Q: The target is a TatD family hydrolase from Bacteroidia: MKIIDTHSHIYSEEFDNDIEEVILRAKQAGVETILLPNIDVDSIGRLHNIAGKYTDYCIPMMGLHPTSVGEDWLSQLEIIKQQFSKRSYIAIGEIGLDLYWDKTYEKEQRQVFEEQLRWSIAYDLPVAIHSRDAILECVECIKNVGPEKLRGVFHSFGGSENELAEILGLENFLLGINGVVTFKNSTLSTVLKQVDLSKIIIETDSPYLAPVPYRGKRNESSYTIKVVEKLAEIFGLSLNEVGEITTENAIKLFGLKK

The starting nanobody, numbered sequentially, is: QLQLVESGGGLVQPGGSLRLSCEASGFDLSLLDNYWYRQAPGKQRELVAFINVFSKTKYADSVKGRFTISRDNAKNTVYLQMNSLRPEDTAIYYCVTSEYHVYLEDAYWGKGTPVTVSS

Backbone model:
């Protein structure tokens, strides 16, 4: 069974001591590719180091995460844009809106998000979208830029049925599903029954959001099997069918080589 | 088991300082969003300070510039440094943690530590 982890931050400090073993476990579990979204200027070095060490296995995205949009947003955005002239990336990410408890920079976040959506059009790259307490606001920004010219994924989707309908109405966007689907109190399994598996890709958001039974511990790409098991239960499919369909969805979205 | 234990509360005069601590066991605070909430007598619980998994912080307007949230990963501990305390800061202070990308209703709450600011 082949799996792609479409959203992981394994370049973070939590992996400094055992990254080699983490990668080995991922490969042994059938994870063929790990996609690495950037956070901000400070994370570029770590991102490139891991992508360079595991060439063609850990593949970087470039972008400015909405939680890093503060007083220095313009200078950060300029530096991040310059990265695209220095090397290739598989996607523009992690971008979007984070309106969870802090709306101080909402206007700036929207400006930064829509600018990075325009990069997606200019560079012909998909987007990986962060939308914490902000799904409908992200949909609005996508509509402002032009949804027909955009494609991407709502990473770590955990929204309502109404929010799901808004995302699906954009037509070119997929749902990123991680360990949250295994959580006891999650309603996500009920919401996902409204969706064809052709709209889902698998991720971890490592080191965060470890699936059951690893709740509270560091997540890693080898735990994607727990997400596959839960999706198989929800959709009434075999593990192999879920792995194949979601992997093909990711290959198509990100333009990965078979 | 997940457990959050607050300490460092007490009685302090206006203008004074306190440092609250929240030690976690059974999980790693660096992988979670961390909060301080407070509840004054007869009032609803309110957010005081927030630090996300990327160490980005948010403060209530009433405490901005006076309070600082921080995290020590080696000690699995979150702190609230409270300076220039005022009588209206009197409350029970709660340490709260939640999974990144998950709503607060699934959060873990400590028992709280009382802070009294009076002459």
């Amino acid at each position: 069974m082949k799996i792609i982890d479409t959203h992981s931050h394994i370049y973070s400090e939590e992996f400094d001591n055992d990254i080699e073993e983490v990668i080995l476990r991922a490969k042994q579990a059938g994870v063929e590719t790990i996609l690495l979204p950037n956070i901000d200027v400070d994370s570029i070095g770590r991102l490139h180091n891991i992508a360079g060490k595991y060439t063609d296995y850990c593949i970087p995205m470039m972008g400015l995460h909405p939680t890093s949009v503060g007083e220095d947003w313009l200078s950060q955005l300029e530096i991040i844009k310059q990265q695209f002239s220095k090397r290739s990336y598989i996607a523009i990410g992690e971008i979007g809106l984070d309106l969870y408890w802090d709306k101080t920079y909402e206007k700036e976040q929207r400006q930064v998000f829509e600018e990075q959506l325009r990069w997606s059009i200019a560079y012909d790259l998909p987007v990986a979208i962060h939308s914490r307490d902000a799904i409908l606001e992200c949909v609005e920004c996508i509509k402002n830029v032009g949804p027909e010219k955009l494609r991407g994924v709502f990473h770590s989707f955990g929204g309502s049925e109404n929010e799901l309908a808004e995302i699906l109405g954009l037509e070119n966007f997929l749902l990123g599903i991680n360990g949250v689907v295994t959580f006891k109190n999650s309603t996500l399994s009920t919401v996902l029954k409204q969706v064809d598996l052709s709209k889902i890709i698998i991720e971890t958001d490592s080191p965060y959001l470890a699936p059951v039974p690893y709740r509270g511990k560091r997540n890693e790409s080898s735990y994607t099997i727990k997400v596959v098991e839960k999706l198989a239960e929800i959709f009434g499919l075999s593990l192999n069918e879920v792995g194949e369909i979601t992997t093909e969805n990711a290959i198509k979205l990100f333009g990965l080589k078979k | 088991q997940l457990q959050l234990v607050e300490s460092g509360g007490g009685l302090v005069q206006p203008g004074g300082s306190l440092r609250l601590s929240c030690e976690a066991s059974g999980f790693d605070l660096s992988l979670l969003d961390n909060y301080w909430y407070r509840q004054a007598p007869g009032k609803q619980r309110e957010l005081v300070a927030f630090i996300n998994v990327f160490s980005k912080t948010k403060y209530a307007d009433s405490v901005k510039g006076r309070f600082t949230i921080s995290r020590d990963n080696a000690k699995n501990t979150v702190y609230l440094q409270m300076n220039s305390l005022r009588p209206e800061d009197t409350a029970i202070y709660y340490c709260v943690t939640s999974e990144y990308h998950v709503y607060l209703e699934d959060a873990y709450w400590g028992k709280g530590t009382p802070v009294t600011v009076s002459s």

A: All structures and outcomes here are computed predictions, not measurements.

Q: What do the binder edits glycine 26 to aspartate, leucine 31 to glutamate and lysine 56 to glutamine do to binding?

A: Predicted binding weakens, so the start remains the running best. Leu31 rests against target Glu14, Pro207, Tyr208 and Arg218; glutamate loses Tyr208 and brings a negative charge beside Glu14. Gln56 gains hydrogen bonds but forfeits a salt bridge to target Asp40. These costs may outweigh Asp26's new backbone hydrogen bond to target Lys217.

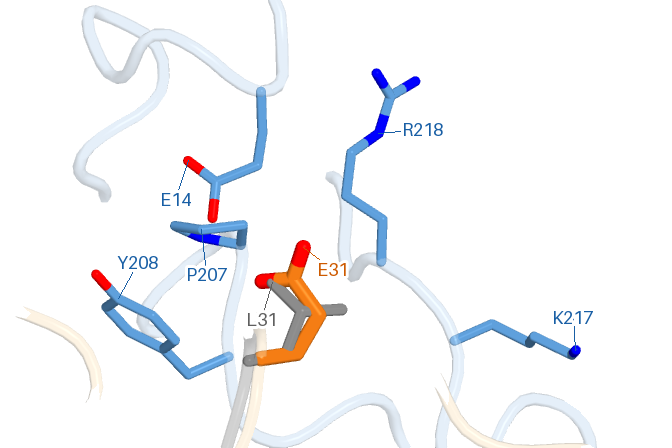
Leucine 31 to glutamate (old side chain gray, new orange), with target Glu14, Pro207 and Tyr208 in blue. Each close-up shows one of several predicted models, with close polar atoms joined by dashes; the text follows the consensus of the predictions, so the two can differ.

Q: Should leucine 31 to methionine, lysine 56 to asparagine and tyrosine 108 to glutamine keep, gain or lose binding?

A: They likely keep it, and are not adopted. Methionine, also hydrophobic, preserves leucine's contacts. Asn56 hydrogen-bonds to target Thr67, perhaps offsetting the lost salt bridge. Position 108 has no lasting contact either way.

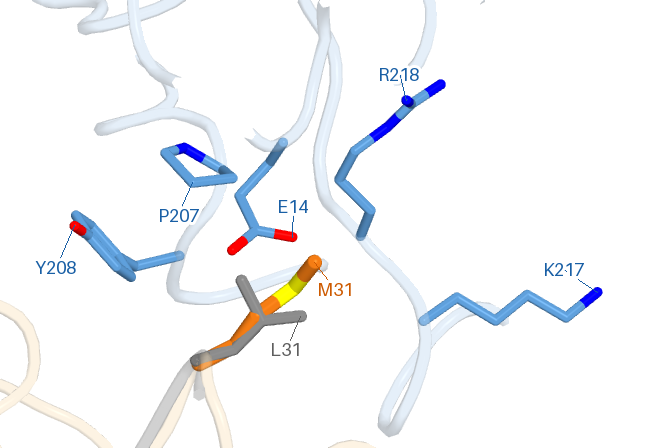
Leucine 31 to methionine, with target Glu14, Pro207, Tyr208 and Arg218.

Q: True or false: histidine 101 to phenylalanine, valine 102 to isoleucine and leucine 104 to isoleucine boost affinity.

A: False; predicted affinity stays level, and the running best stands. Phe101 and Ile102 add packing against target Arg132 and Val180 but lose hydrogen bonds to His155 and Arg132, possibly an even trade. Position 104 is peripheral.

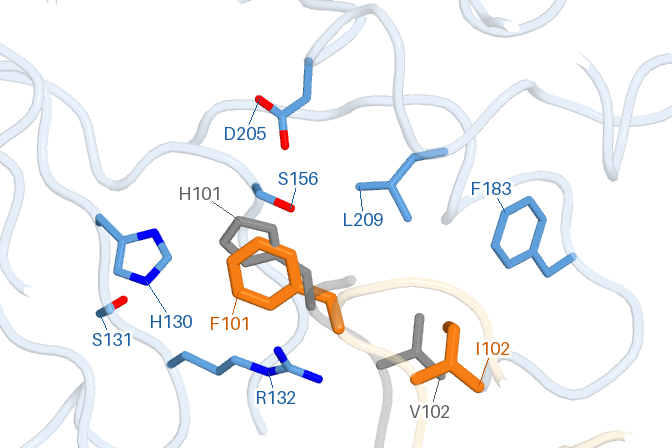
Histidine 101 to phenylalanine and valine 102 to isoleucine, with target His130, Arg132 and Phe183.

Q: Briefly: tyrosine 103 to phenylalanine and binding?

A: No appreciable predicted effect, so it is dropped. The tyrosine only grazes target Asp133, suggesting its hydroxyl contributes little.

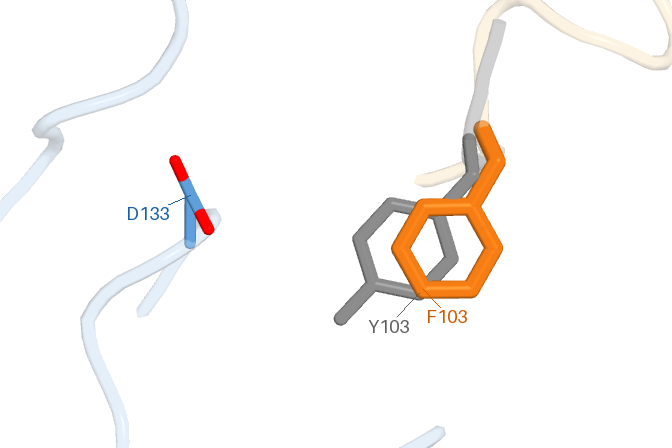
Tyrosine 103 to phenylalanine, with target Asp133.

Q: Do glutamate 99 to glycine, tyrosine 100 to proline and histidine 101 to phenylalanine make a gain-of-affinity mutant?

A: No, modelled affinity falls. The binder's CDR3 loop loses its salt bridge to target Arg215 and hydrogen bonds to Arg132, His65 and His155. Flexible glycine and rigid proline may also reshape the loop.

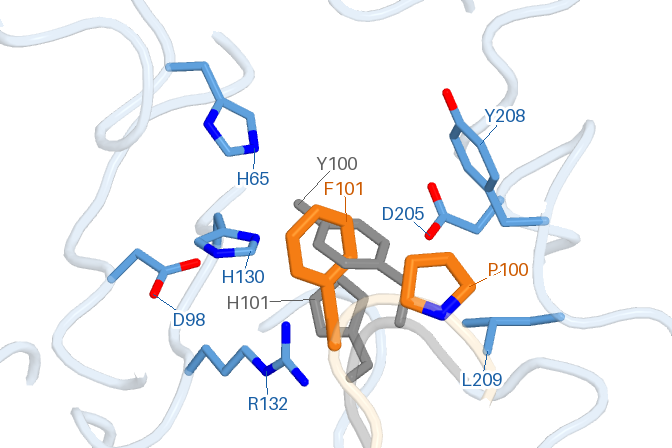
Tyrosine 100 to proline and histidine 101 to phenylalanine, with target His65, His130 and Tyr208.

Q: What follows from aspartate 33 to tyrosine, lysine 58 to glycine and serine 98 to lysine?

A: Predicted binding becomes far weaker. The mutant cannot be placed reliably, so its contacts are unknown. The edits remove salt-bridge partners of target Arg132 and Asp102 and may put a positive charge near Arg132, all plausible costs.

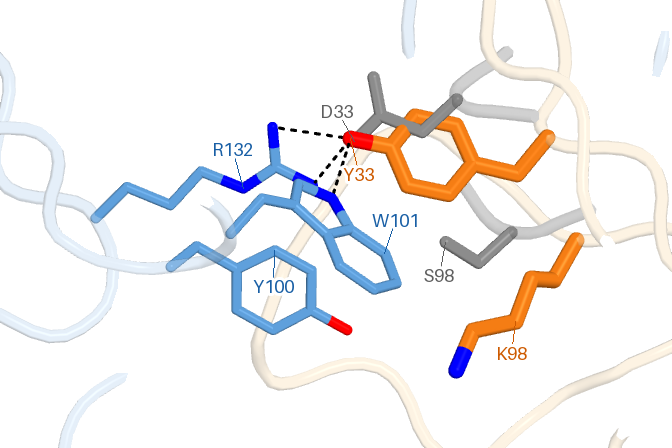
Aspartate 33 to tyrosine and serine 98 to lysine, with target Tyr100, Trp101 and Arg132.

Q: Is binding kept, gained or lost with tyrosine 35 to glutamate, phenylalanine 50 to tryptophan and asparagine 52 to aspartate?

A: It is expected to hold, leaving the running best unchanged. Glu35 still hydrogen-bonds to target Tyr100, and the larger Trp50 reaches target Trp101. Packing lost at binder positions 35, 54 and 100 may cancel the gains. Asp52 has no stable partner.

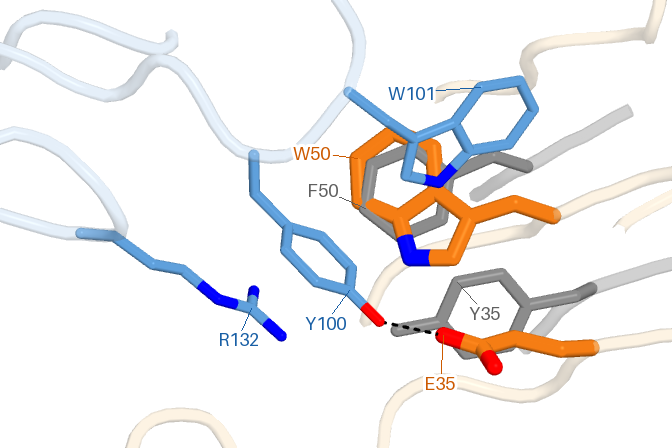
Phenylalanine 50 to tryptophan and tyrosine 35 to glutamate, with target Tyr100 and Trp101.

Q: True or false: phenylalanine 27 to valine, aspartate 33 to tryptophan and phenylalanine 50 to tyrosine raise affinity.

A: False; computed affinity is about level, so none carries forward. Trp33 lies against target Arg132 in place of the salt bridge, Tyr50 adds target Trp101, and position 27 still just brushes target Gly216. That salt bridge seems replaceable here.

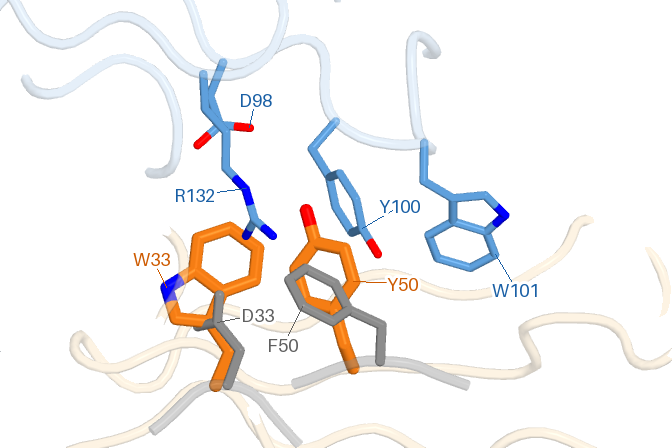
Aspartate 33 to tryptophan and phenylalanine 50 to tyrosine, with target Tyr100, Trp101 and Arg132.

Q: In short: leucine 31 to methionine, tyrosine 35 to tryptophan and valine 53 to tryptophan?

A: They greatly impair predicted binding, leaving no dependable model of the complex. Met31 is tolerated in an earlier mutant, so suspicion falls on the tryptophans, which may be too bulky where Tyr35 meets target Tyr100 and Val53 meets target Tyr208.

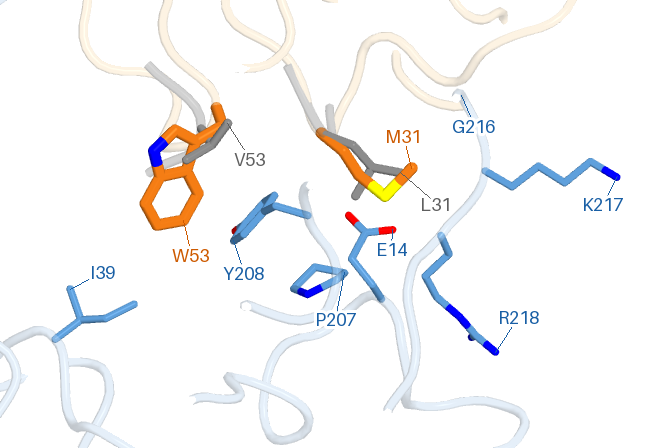
Leucine 31 to methionine and valine 53 to tryptophan, with target Ile39, Pro207 and Tyr208.

Q: Is the binder's tyrosine 100 to histidine a gain-of-affinity edit?

A: Yes, predicted affinity improves, and this becomes the running best. The smaller CDR3 ring keeps target Tyr208 but loses His65, His130 and Arg132, so its own contacts don't explain the gain. The binder may settle differently: its Lys58 switches salt bridges from target Asp102 to Asp98 and gains hydrogen bonds to the backbone of target Tyr100 and Asp102.

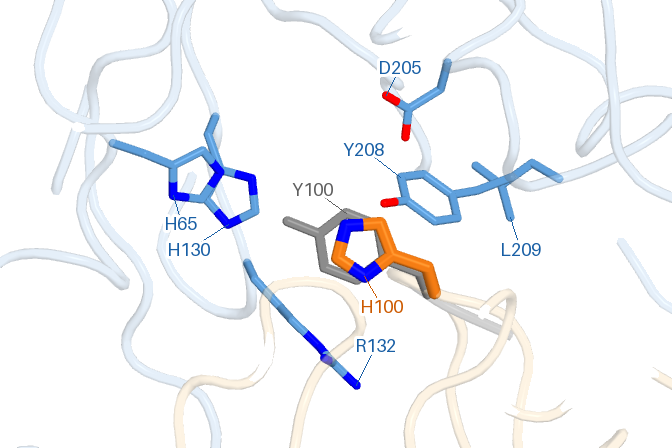
Tyrosine 100 to histidine, with target His65, His130, Arg132 and Tyr208.

Q: On that background, how do phenylalanine 50 to tyrosine, asparagine 52 to arginine and aspartate 106 to glutamate affect binding?

A: Modelled binding weakens. Arg52 pairs with target Asp98, while binder Lys58 loses that bridge, and the arginine sits near the target's positive Arg132. Tyr50 loses target Tyr100. The longer Glu106 gives up a salt bridge to target Arg215 and a hydrogen bond to Asn185. Any of these could contribute.

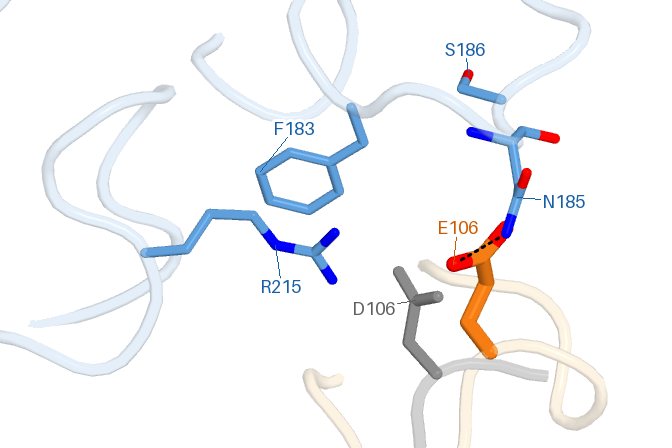
Aspartate 106 to glutamate, with target Asn185 and Arg215.

Q: Should phenylalanine 27 to asparagine, histidine 101 to phenylalanine and valine 102 to isoleucine keep, gain or lose binding?

A: A gain is predicted, and all three join the running best. Asn27 closes on target Gly216. Phe101 gives up hydrogen bonds but adds target Arg132 to its packing with His130, His155 and Ser156. Ile102 fits against target Val180 and Phe183, which valine only skims. The last two edits appear earlier without benefit, so Asn27 or the His100 background may matter.

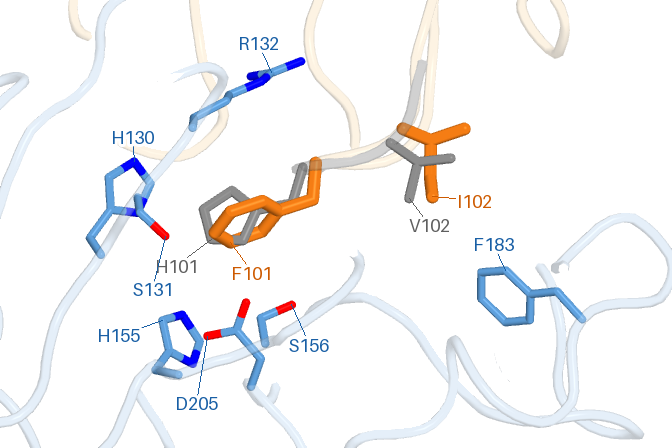
Histidine 101 to phenylalanine and valine 102 to isoleucine, with target His130, Arg132, His155 and Phe183.

Q: True or false: phenylalanine 50 to methionine, asparagine 52 to serine and tyrosine 59 to aspartate boost affinity.

A: False; predicted affinity drops sharply. In CDR2, Phe50 touches both target Tyr100 and Trp101, whereas methionine keeps only Trp101. Positions 52 and 59 lose faint contacts, and binder Lys64 loses its hydrogen bond to target Thr104. The ring at 50 may matter, though it is never changed alone.

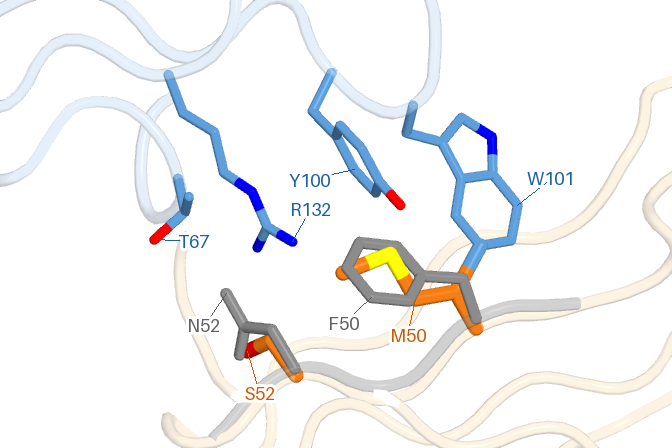
Phenylalanine 50 to methionine and asparagine 52 to serine, with target Thr67, Tyr100 and Trp101.

Q: Briefly: asparagine 27 to phenylalanine, histidine 100 to proline and tyrosine 103 to serine?

A: They impair computed binding. Phe27 loosens from target Gly216, and Ser103 trades packing against target Tyr100 for a hydrogen bond to Asp133. Pro100 retains target Tyr208 but may constrain the loop.

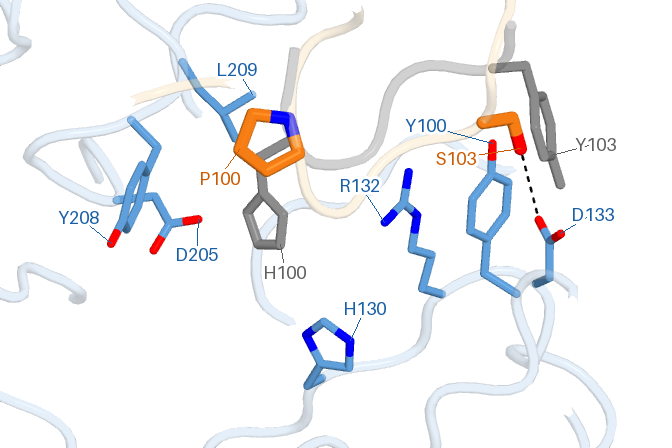
Histidine 100 to proline and tyrosine 103 to serine, with target Tyr100, Asp133 and Tyr208.

Q: Do tyrosine 35 to methionine, phenylalanine 50 to tyrosine and phenylalanine 101 to tryptophan gain affinity?

A: No, they reduce predicted affinity, despite Tyr50's new hydrogen bond to target Arg132. Met35 loses target Tyr100. Binder Trp101 leaves target His155 and Ser156 for Leu209, and neighbouring Ile102 loses target Phe183, suggesting the larger ring fits less well.

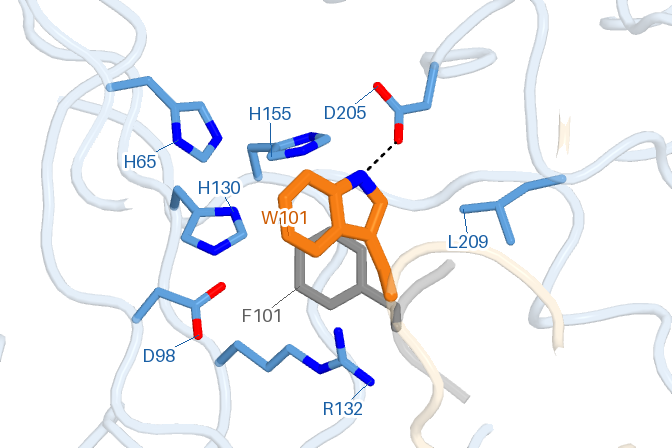
Phenylalanine 101 to tryptophan, with target His130, Arg132, His155 and Leu209.

Q: What consequence do asparagine 27 to phenylalanine, histidine 100 to tyrosine and phenylalanine 101 to histidine have?

A: Predicted binding becomes far weaker. Binder Tyr100 regains target His130, but His101 exchanges all of phenylalanine's partners for target Leu209, and Phe27 scarcely reaches target Gly216. Only Ile102 now differs from the start, so it seems insufficient alone.

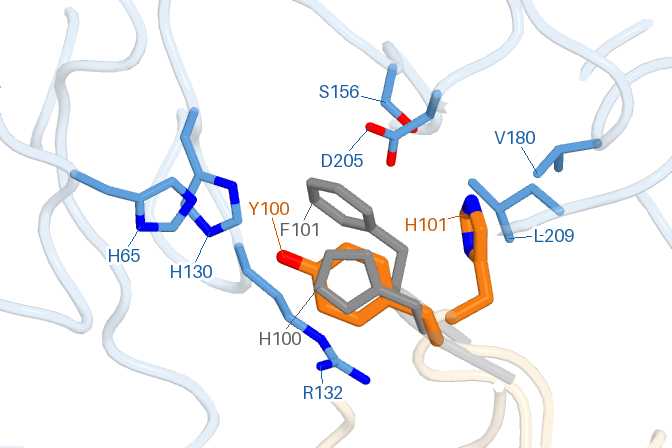
Phenylalanine 101 to histidine and histidine 100 to tyrosine, with target His130, Arg132 and Leu209.

Q: Which design is best overall?

A: The one combining phenylalanine 27 to asparagine, tyrosine 100 to histidine, histidine 101 to phenylalanine and valine 102 to isoleucine. It has a confidently modelled interface and is predicted to bind far better than the start: QLQLVESGGGLVQPGGSLRLSCEASGNDLSLLDNYWYRQAPGKQRELVAFINVFSKTKYADSVKGRFTISRDNAKNTVYLQMNSLRPEDTAIYYCVTSEHFIYLEDAYWGKGTPVTVSS

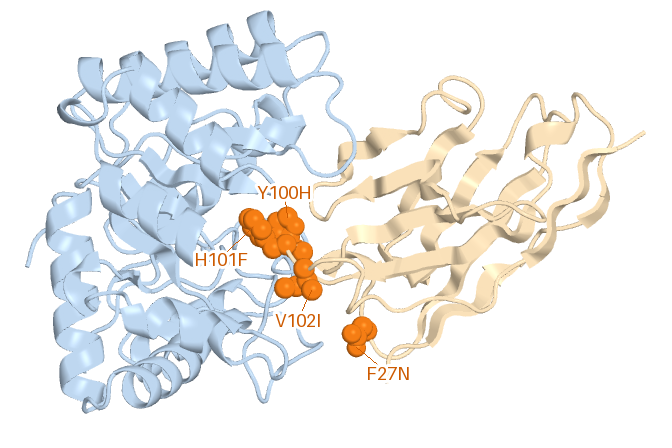
The final complex, target pale blue and binder pale orange, with side chains that differ from the start as orange spheres.

Q: What does this target want from a binder?

A: In CDR3, the predictions favor histidine at 100 against target Tyr208, phenylalanine at 101 by target His130 and His155, and hydrophobic isoleucine at 102 against target Val180 and Phe183. Asparagine at 27, beside target Gly216, accompanies them; only the histidine's benefit is isolated.

They also favor aromatics at binder 35, 50 and 103 around target Tyr100, a hydrophobic residue at 31 by target Pro207, and retaining Val53 and Phe54 against target Tyr208. Binder Asp33, Lys56, Lys58 and Glu99 supply opposite charges to target Arg132, Asp40, Asp98 and Arg215 respectively, though the first two appear replaceable.

Judging from combined edits, the predictions disfavor like charges near target Glu14 or Arg132, proline at binder 100, tryptophan at 35, 53 or 101, and losing the ring at 50.